Side-chain swaps in a nanobody against a Pseudorhodoplanes response regulator

The target was a response regulator from Pseudorhodoplanes sp., possibly a single domain of it.

Target sequence: MTSDRRPLVLVVEDETLLREMIAFEFEMSGFEVVDAGSAEEALRRLKDIPVLDLLFTDIRLPGMDGWSLATEVRSQRPDAPVIYASGNAERQQLLPRSEFIPKPYRPEEIFQVAADLGVDVPNIPME

Starting nanobody, numbered sequentially along the chain: DVQLVESGGGLVQPGGSLRLSCAASESLSLFSYNAWYRQGPGEQRELVAVIYSNGKKLYADSVKGRFTISRDNAKNMVYLLMSNLRPEDTAVYYCNRDGGDPWGQGTQVTVSS

This is the structural model for those sequences.
């Protein structure tokens, strides 16, 4: 039974407004949200996350970038889906179960991509 | 097709105030949120303020305490009240829904002596 457990997303975005907006959107969709302003903070918070259902990360972060973050998260959580914010065709070597979303993005796009990656999105926002 | 038209920009001295307006061609209740963005010379557009249909408001750190977003559903208007303006607030300001295309022409705000 998965109905009593909210899927958990780790949101990594250094820009405070965008991080708050994305976190709010995921919360309204029924996710439990852990957010971080850097990859380093995200890895610290990961230690307290028993099950990670989705990593949502900006590629450009201060310090460790989103590519390196995703690699480290996958070393600990091999099946965690990843969404990268920011388009970059040069990064063709996507990990399994990962996808890009270009900025600026719409909330509906995020949840559709998550669903396409196999995340159980509780309340997919509809137009 | 929804059209959003920005107005209310102008030249203002530092410390001054402006109220930007955004007129929507359709009911605001059709949108999950409305937002104001801005774009300075040679910069990418950045999100400044968001108002959700449930009334929740979010602001960029650089404008918290100085800017207020609001909306009037009866008039299909979204507003951005800007106070204590600084030279770094100089930009073209855009009203948008949900962050997607199309974008309007924007309204220029210039904060200068």
């Amino acid at each position: 039974m998965t109905s009593d457990r909210r899927p958990l997303v780790l949101v990594v975005e250094d820009e405070t407004l965008l991080r708050e907006m994305i976190a709010f959107e995921f919360e309204m969709s029924g996710f439990e949200v852990v957010d971080a302003g850097s990859a380093e903070e995200a890895l610290r918070r990961l230690k307290d996350i028993p099950v990670l259902d989705l990593l949502f990360t900006d590629i450009r972060l201060p310090g460790m970038d989103g590519w390196s973050l995703a690699t480290e998260v996958r070393s600990q959580r091999p099946d965690a889906p990843v969404i990268y914010a920011s388009g970059n065709a040069e990064r063709q070597q996507l990990l399994p179960r990962s996808e890009f979303i270009p900025k600026p993005y719409r909330p509906e796009e995020i949840f559709q991509v998550a669903a396409d990656l196999g995340v159980d999105v509780p309340n997919i926002p509809m137009e | 097709d929804v059209q959003l038209v920005e107005s209310g920009g102008g030249l203002v001295q530092p410390g001054g105030s402006l109220r930007l307006s955004c007129a929507a061609s359709e009911s605001l209740s059709l949108f999950s949120y409305n937002a104001w963005y801005r774009q300075g010379p040679g910069e990418q557009r950045e999100l400044v303020a968001v108002i959700y249909s449930n009334g929740k408001k979010l602001y960029a750190d650089s404008v918290k305490g100085r800017f207020t977003i609001s909306r009037d559903n009866a008039k299909n208007m979204v507003y951005l009240l800007m106070s204590n303006l600084r030279p770094e607030d100089t930009a073209v300001y855009y009203c948008n829904r949900d962050g997607g295309d199309p974008w309007g022409q924007g309204t220029q705000v210039t904060v200068s002596s």

All structures and effects were computed, not measured, with each outcome drawn from a comparison of predicted interfaces.

1. The first mutant carried D98G in the nanobody's CDR3. Asp98 had no contacts that could be trusted, because the starting design lacked a reliable pose. Predicted binding was essentially unchanged. The mutant was no easier to place on the target, and the starting design remained the baseline.

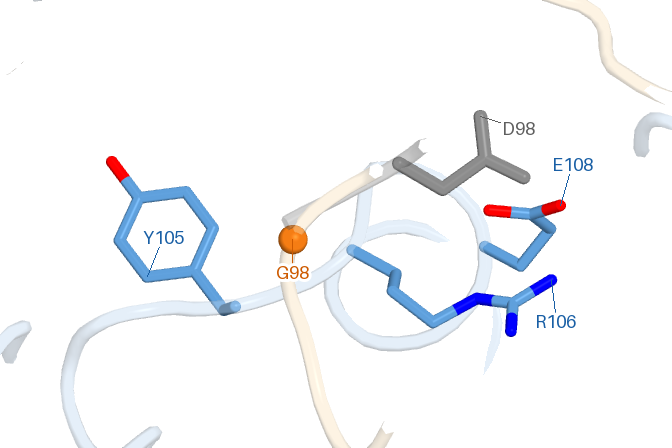
The D98G swap near target Tyr105, Arg106 and Glu108, with the old side chain gray, the new one orange and target residues blue. Dashes in these pictures mark polar contacts in a single prediction; some don't hold up in repeat predictions, and the text doesn't count them.

2. In CDR1, Y33T exchanged an aromatic residue with no established partner for a small, branched alcohol. The swap was expected to hurt and was dropped. The pose remained uncertain, so no contact could account for the loss.

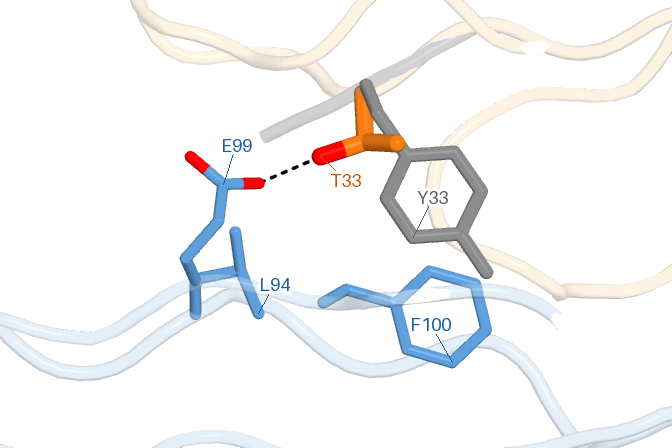
Y33T near target Leu94, Glu99 and Phe100, with the old binder laid onto the new pose.

3. Y33E put a negative charge in place of the same unplaced tyrosine. Predicted binding was weaker, and the baseline stood. Without a dependable pose, the effect of losing the ring could not be separated from that of adding the charge.

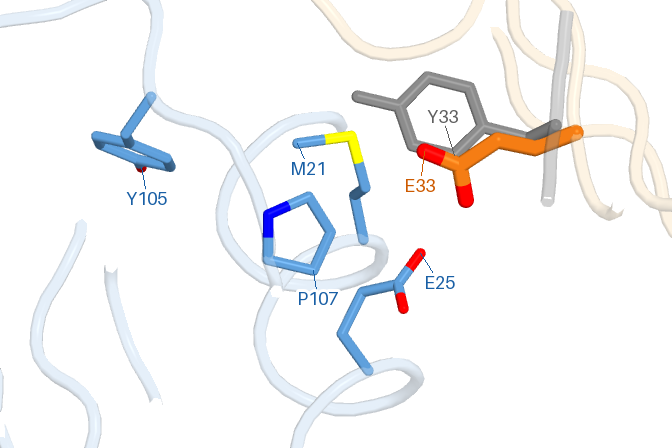
Y33E with target Met21, Glu25, Tyr105 and Pro107.

4. This mutant combined L58Y in CDR2 with G100S in CDR3, where neither original residue had a known contact. Together the swaps were expected to hurt, and neither was kept. The complex was still unresolved, leaving the cause open.

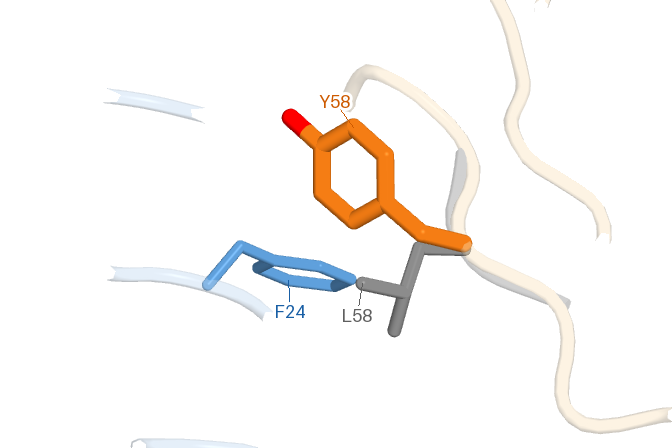
L58Y near target Phe24, with the old binder laid onto the new pose.

5. V50E and Y52I made CDR2 more acidic and removed one of its rings, again at positions without defined partners. The pair gave weaker predicted binding and was discarded. No trustworthy pose emerged to show which swap was responsible.

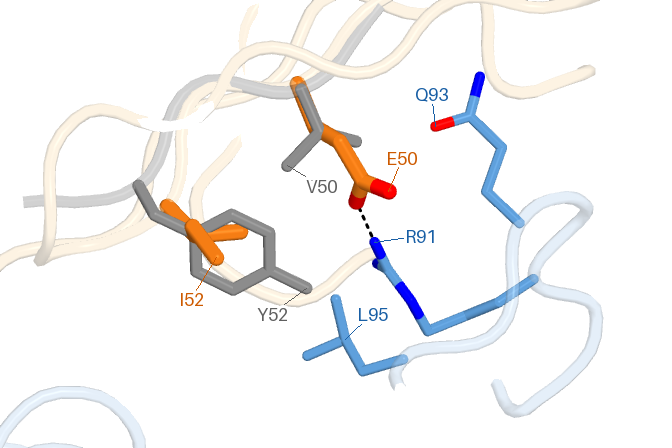
Y52I and V50E near target Arg91, Gln93 and Leu95, with the old binder laid onto the new pose.

6. S32N replaced a CDR1 serine, whose surroundings were likewise uncertain, with a longer amide side chain. Predicted binding was stronger, and this mutant became the baseline. The nanobody could now be placed on the target, although Asn32 itself only grazed target Pro107. So faint a contact did not explain the gain.

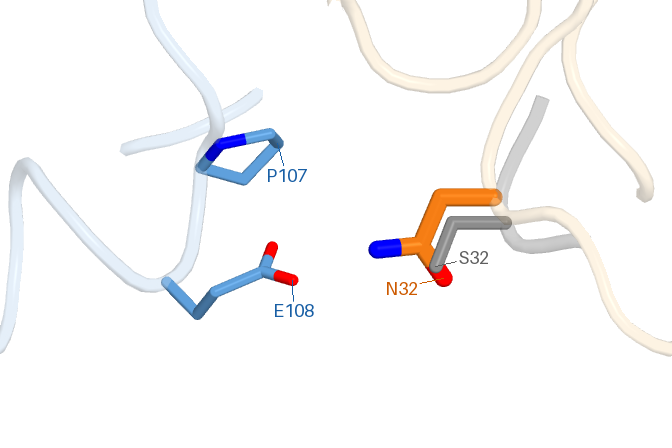
S32N with target Pro107 and Glu108.

7. Y52F in CDR2 was paired with G99L in CDR3. Tyr52 had rested on target Phe24 and Glu25, hydrogen bonding to the latter, while Gly99 had skimmed the target loop of Pro104, Tyr105 and Arg106. The combination was expected to help and was carried forward. The pose shifted, bringing Phe52 against target Glu20, Met21 and Phe24, and Leu99 against Met21, Ile22 and Tyr105. In CDR1, Asn32 settled on target Phe24 and Glu25, and Tyr33 formed a hydrogen bond to Glu25. Nanobody Tyr37, Lys56 and Leu58 lost their packing on target Pro104, Phe24 and Met21, respectively. Covering the helix's nonpolar face from two loops probably outweighed those losses, though neither swap could be credited alone.

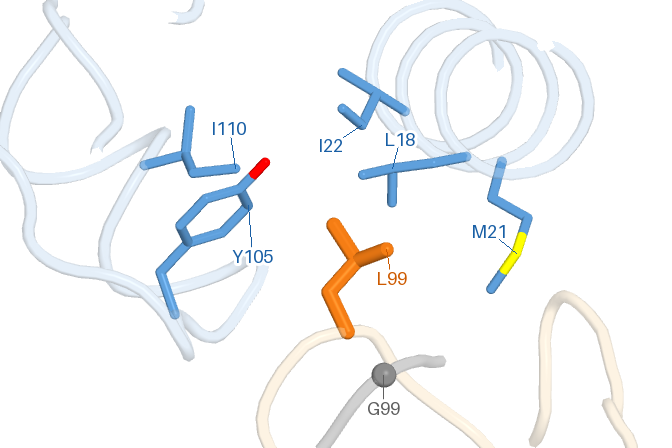
G99L with target Leu18, Met21, Ile22, Tyr105 and Ile110, with the old binder laid onto the new pose.

8. D98G was tried again, this time with Asp98 lying at the edge of target Pro107. Predicted binding hardly moved, and the baseline was retained. Gly98 made only a glancing contact with target Met21, which suggested that the aspartate had contributed little in this setting.

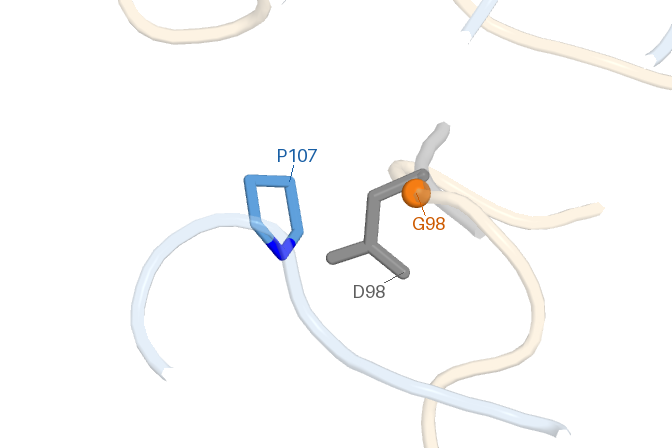
D98G beside target Pro107.

9. F52P substituted proline for the CDR2 ring that lay across target Glu20, Met21 and Phe24. Predicted binding was much weaker, so Phe52 stayed. The mutant could no longer be docked with confidence. Proline offers far less surface for packing and also constrains the backbone, and either change might have unseated the loop.

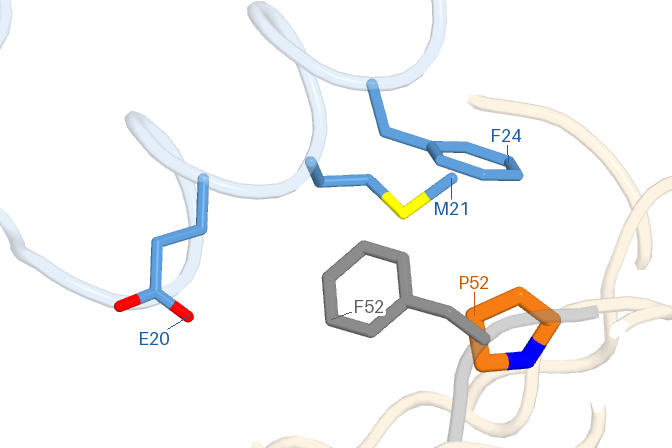
F52P with target Glu20, Met21 and Phe24.

10. The next mutant joined F52L to S53N. Phe52 had the same three partners, and neighboring Ser53 just reached target Phe24. These swaps were expected to hurt severely and were rejected. Once more the pose became unreliable. A leucine may have been a poor substitute for a flat ring against target Met21 and Phe24, but Asn53 could also have been at fault.

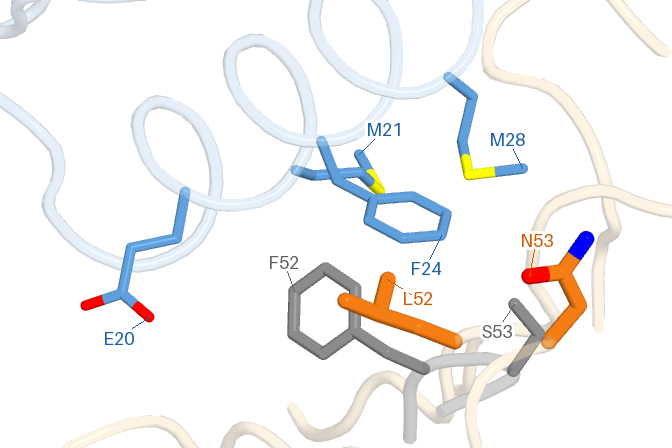
F52L and S53N with target Glu20, Met21, Phe24 and Met28.

11. N32D turned a CDR1 amide into a carboxylate of nearly the same shape. Asn32 had packed against target Phe24, Glu25 and Met28 and hydrogen bonded to Glu25. Predicted binding became far weaker, and the asparagine was kept. Asp32 still touched Phe24 and Glu25, but it lost Met28 and the hydrogen bond, and its negative charge sat close to that of Glu25. Nanobody Asn54 also left target Phe24, and Gly100 lost a backbone hydrogen bond with target Tyr105. Replacing a hydrogen-bond donor with a repelling charge was the likely cause.

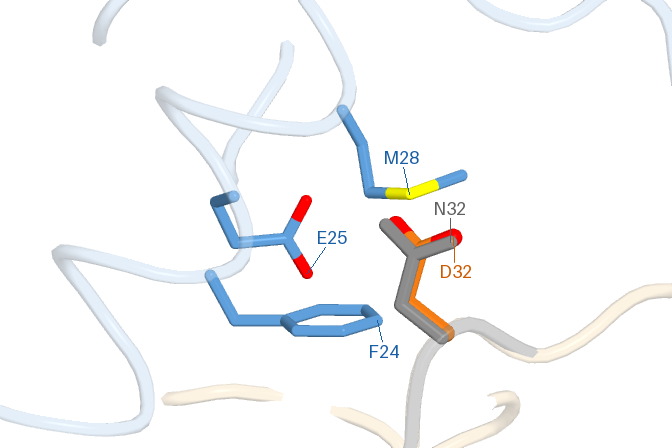
N32D with target Phe24, Glu25 and Met28.

12. L99F enlarged the CDR3 residue seated among target Met21, Ile22 and Tyr105. The swap was expected to hurt considerably and was not adopted. Phe99 kept those partners and added target Leu18, while nanobody Asp101 gained a salt bridge with target Arg106. However, the hydrogen bonds from Tyr33 to target Glu25 and from Gly100 to target Tyr105 disappeared, as did the packing of Val50 on target Leu17. The rigid ring seemed to gain its extra contact by disturbing the fit around it.

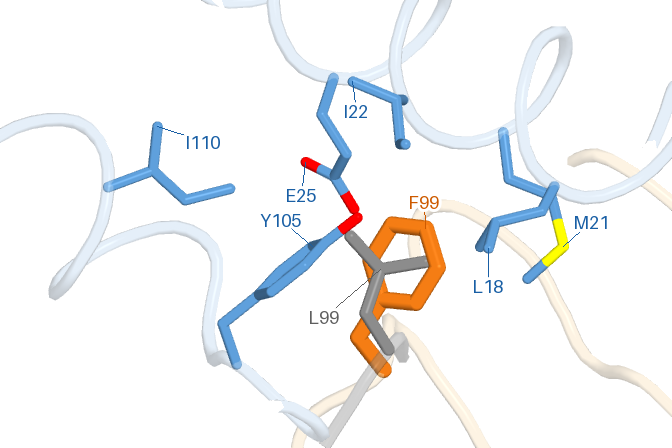
L99F with target Leu18, Met21, Ile22, Glu25, Tyr105 and Ile110.

13. Y33T was revisited now that Tyr33 packed on target Met21 and Glu25 and hydrogen bonded to Glu25. This time predicted binding was stronger, and the mutant became the baseline. Thr33 only brushed target Met21, Phe24 and Glu25. In CDR3, Leu99 reached target Pro107 and Asp98 came against target Glu25 despite their like charges, while Gly100 gave up its backbone bond with target Tyr105. The smaller residue may have let CDR3 settle differently, though the contacts did not clearly explain the gain. The contrast with mutant 2 showed that a swap's effect could depend on the rest of the design.

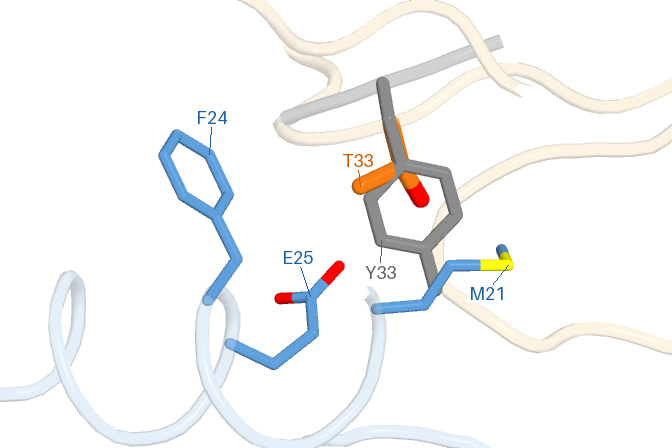
Y33T with target Met21, Phe24 and Glu25.

14. V50W and D98R introduced two large side chains at once. Val50 in CDR2 had packed on target Leu17 and Met21, and Asp98 on Pro107 and the similarly charged Glu25. Much weaker binding was predicted, so the baseline held. The mutant had no credible pose. Tryptophan may have overfilled the valine's space, or arginine may have fitted poorly near target Arg106, but the two effects were not separated.

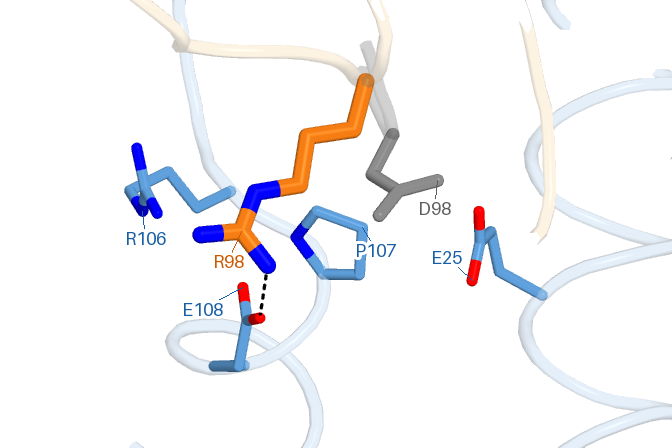
D98R with target Glu25, Arg106, Pro107 and Glu108.

15. G100K added a long, positive side chain where CDR3 lightly touched target Tyr105 and Arg106. This was expected to hurt, and Gly100 was retained. Lys100 formed a salt bridge with target Glu108 but also lay close to the positive Arg106. Nanobody Arg97 moved away from Arg106, and Asp98 lost its packing on target Glu25 and Pro107. The salt bridge apparently did not make up for the new repulsion and the rearranged loop.

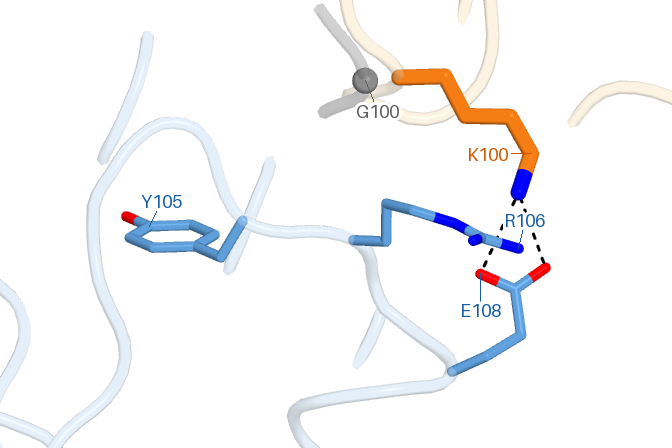
G100K with target Tyr105, Arg106 and Glu108.

16. L99Y placed a phenol ring at the position where leucine now contacted target Met21, Ile22, Glu25, Tyr105 and Pro107. Predicted binding was far weaker, and Leu99 stayed. Tyr99 packed only on target Leu18 and Tyr105, while nanobody Leu47 lost target Leu18 and Asp98 lost target Glu25. Taken with L99F, this suggested that the space between the target's helix and loop suited a flexible aliphatic side chain better than a ring.

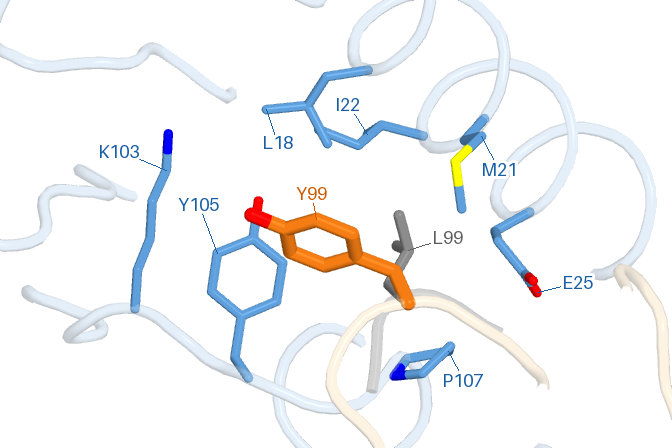
L99Y with target Leu18, Met21, Ile22, Glu25, Lys103, Tyr105 and Pro107.

17. A35L lengthened a small CDR1 side chain that packed on target Met21. The swap was expected to hurt greatly and was set aside. Leu35 still touched Met21, but framework Leu47 no longer did. The methionine was already closely surrounded, so the added bulk probably crowded out an existing partner.

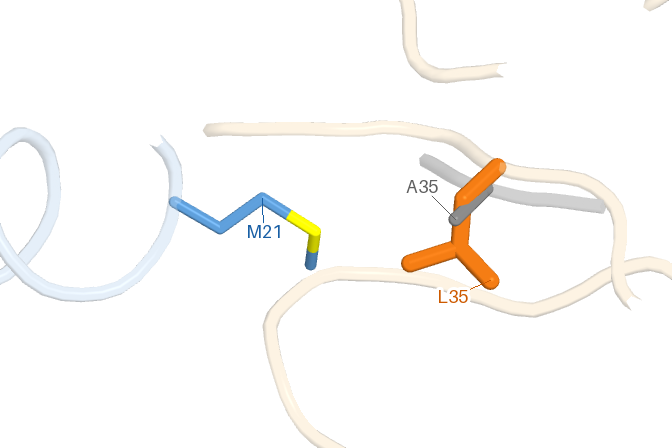
A35L against target Met21.

18. D98G and D101A removed two negative charges from CDR3. Asp98 had lain against target Pro107 and the like-charged Glu25, while Asp101 had only a marginal contact with target Pro104. Predicted binding was stronger, and both swaps entered the baseline. Gly98 merely grazed target Met21, but Ala101 packed on Pro104 and Tyr105. Thr33 now packed on target Met21 and hydrogen bonded to Glu25, and Arg97 formed a salt bridge with target Glu108, although Leu99 lost target Ile22 and Glu25. Relief of the repulsion at Glu25 and a nonpolar contact with the target loop could both have contributed. D98G alone had made no difference earlier, but on other baselines, so the credit could not be divided.

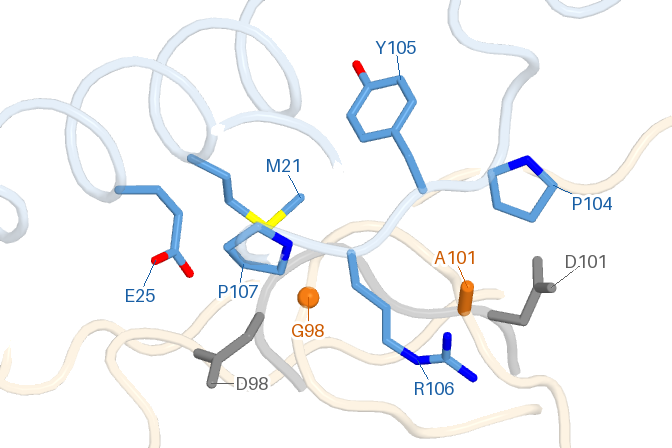
D98G and D101A with target Met21, Glu25, Pro104, Tyr105, Arg106 and Pro107.

19. G98S was combined with L99R. Gly98 had been just within reach of target Met21, and Leu99 had packed on Met21, Tyr105 and Pro107. The pair was expected to hurt badly, and the baseline was left unchanged. The pose shifted, leaving Ser98 at the fringe of target Glu25 and Arg99 against Met126 near the target's C-terminus. Thr33 lost its packing on target Met21, and Phe52 lost target Glu20. A charged residue was probably ill suited to the leucine's nonpolar seat, although the serine's share was unknown.

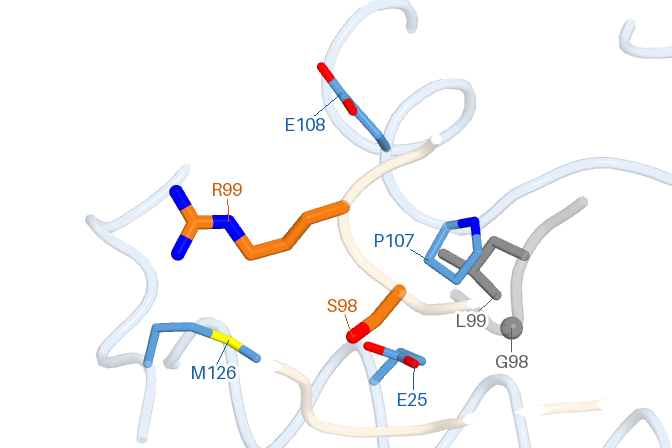
L99R and G98S with target Glu25, Pro107, Glu108 and Met126, with the old binder laid onto the new pose.

The best design was mutant 18, which differed from the start by S32N, Y33T, Y52F, D98G, G99L and D101A. Its interface was modelled with confidence, and its predicted binding was far stronger than that of the starting nanobody.

Final sequence: DVQLVESGGGLVQPGGSLRLSCAASESLSLFNTNAWYRQGPGEQRELVAVIFSNGKKLYADSVKGRFTISRDNAKNMVYLLMSNLRPEDTAVYYCNRGLGAPWGQGTQVTVSS

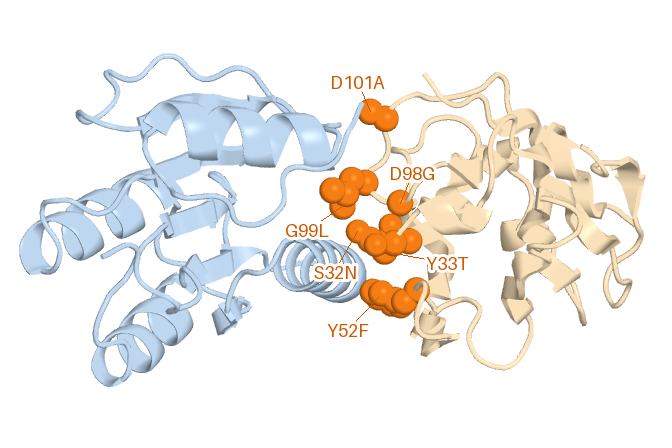
The whole final complex, with the target pale blue, the nanobody pale orange and the side chains that differ from the start as orange spheres.

The predictions favored a binder that covered the target helix from Leu17 to Met28, together with the stretch from Pro104 to Glu108. Target Met21 lay at the center, enclosed by nanobody Thr33, Leu47, Val50, Phe52 and Leu99, while Leu47, Val50 and Leu58 covered target Leu17. The preferred side chains were an aromatic ring at nanobody position 52, against target Met21 and Phe24, and a leucine at 99, bridging Met21 to Tyr105 and Pro107. Target Glu25 was best met by neutral hydrogen-bond donors, Asn32 and Thr33. Small residues were favored at 35, 98, 100 and 101, with Ala101 resting on target Pro104 and Tyr105. Salt bridges ringed this core, linking nanobody Asp1, Lys56 and Arg97 to target Arg106, Glu20 and Glu108, respectively, though none was tested by swapping its nanobody partner.

The predictions argued against a negative charge at nanobody position 32 beside target Glu25, a lysine at 100 beside target Arg106, and loss of the ring at 52. They also disfavored extra bulk around target Met21, whether a leucine at 35 or an aromatic residue at 99, even where the larger side chain made a new contact.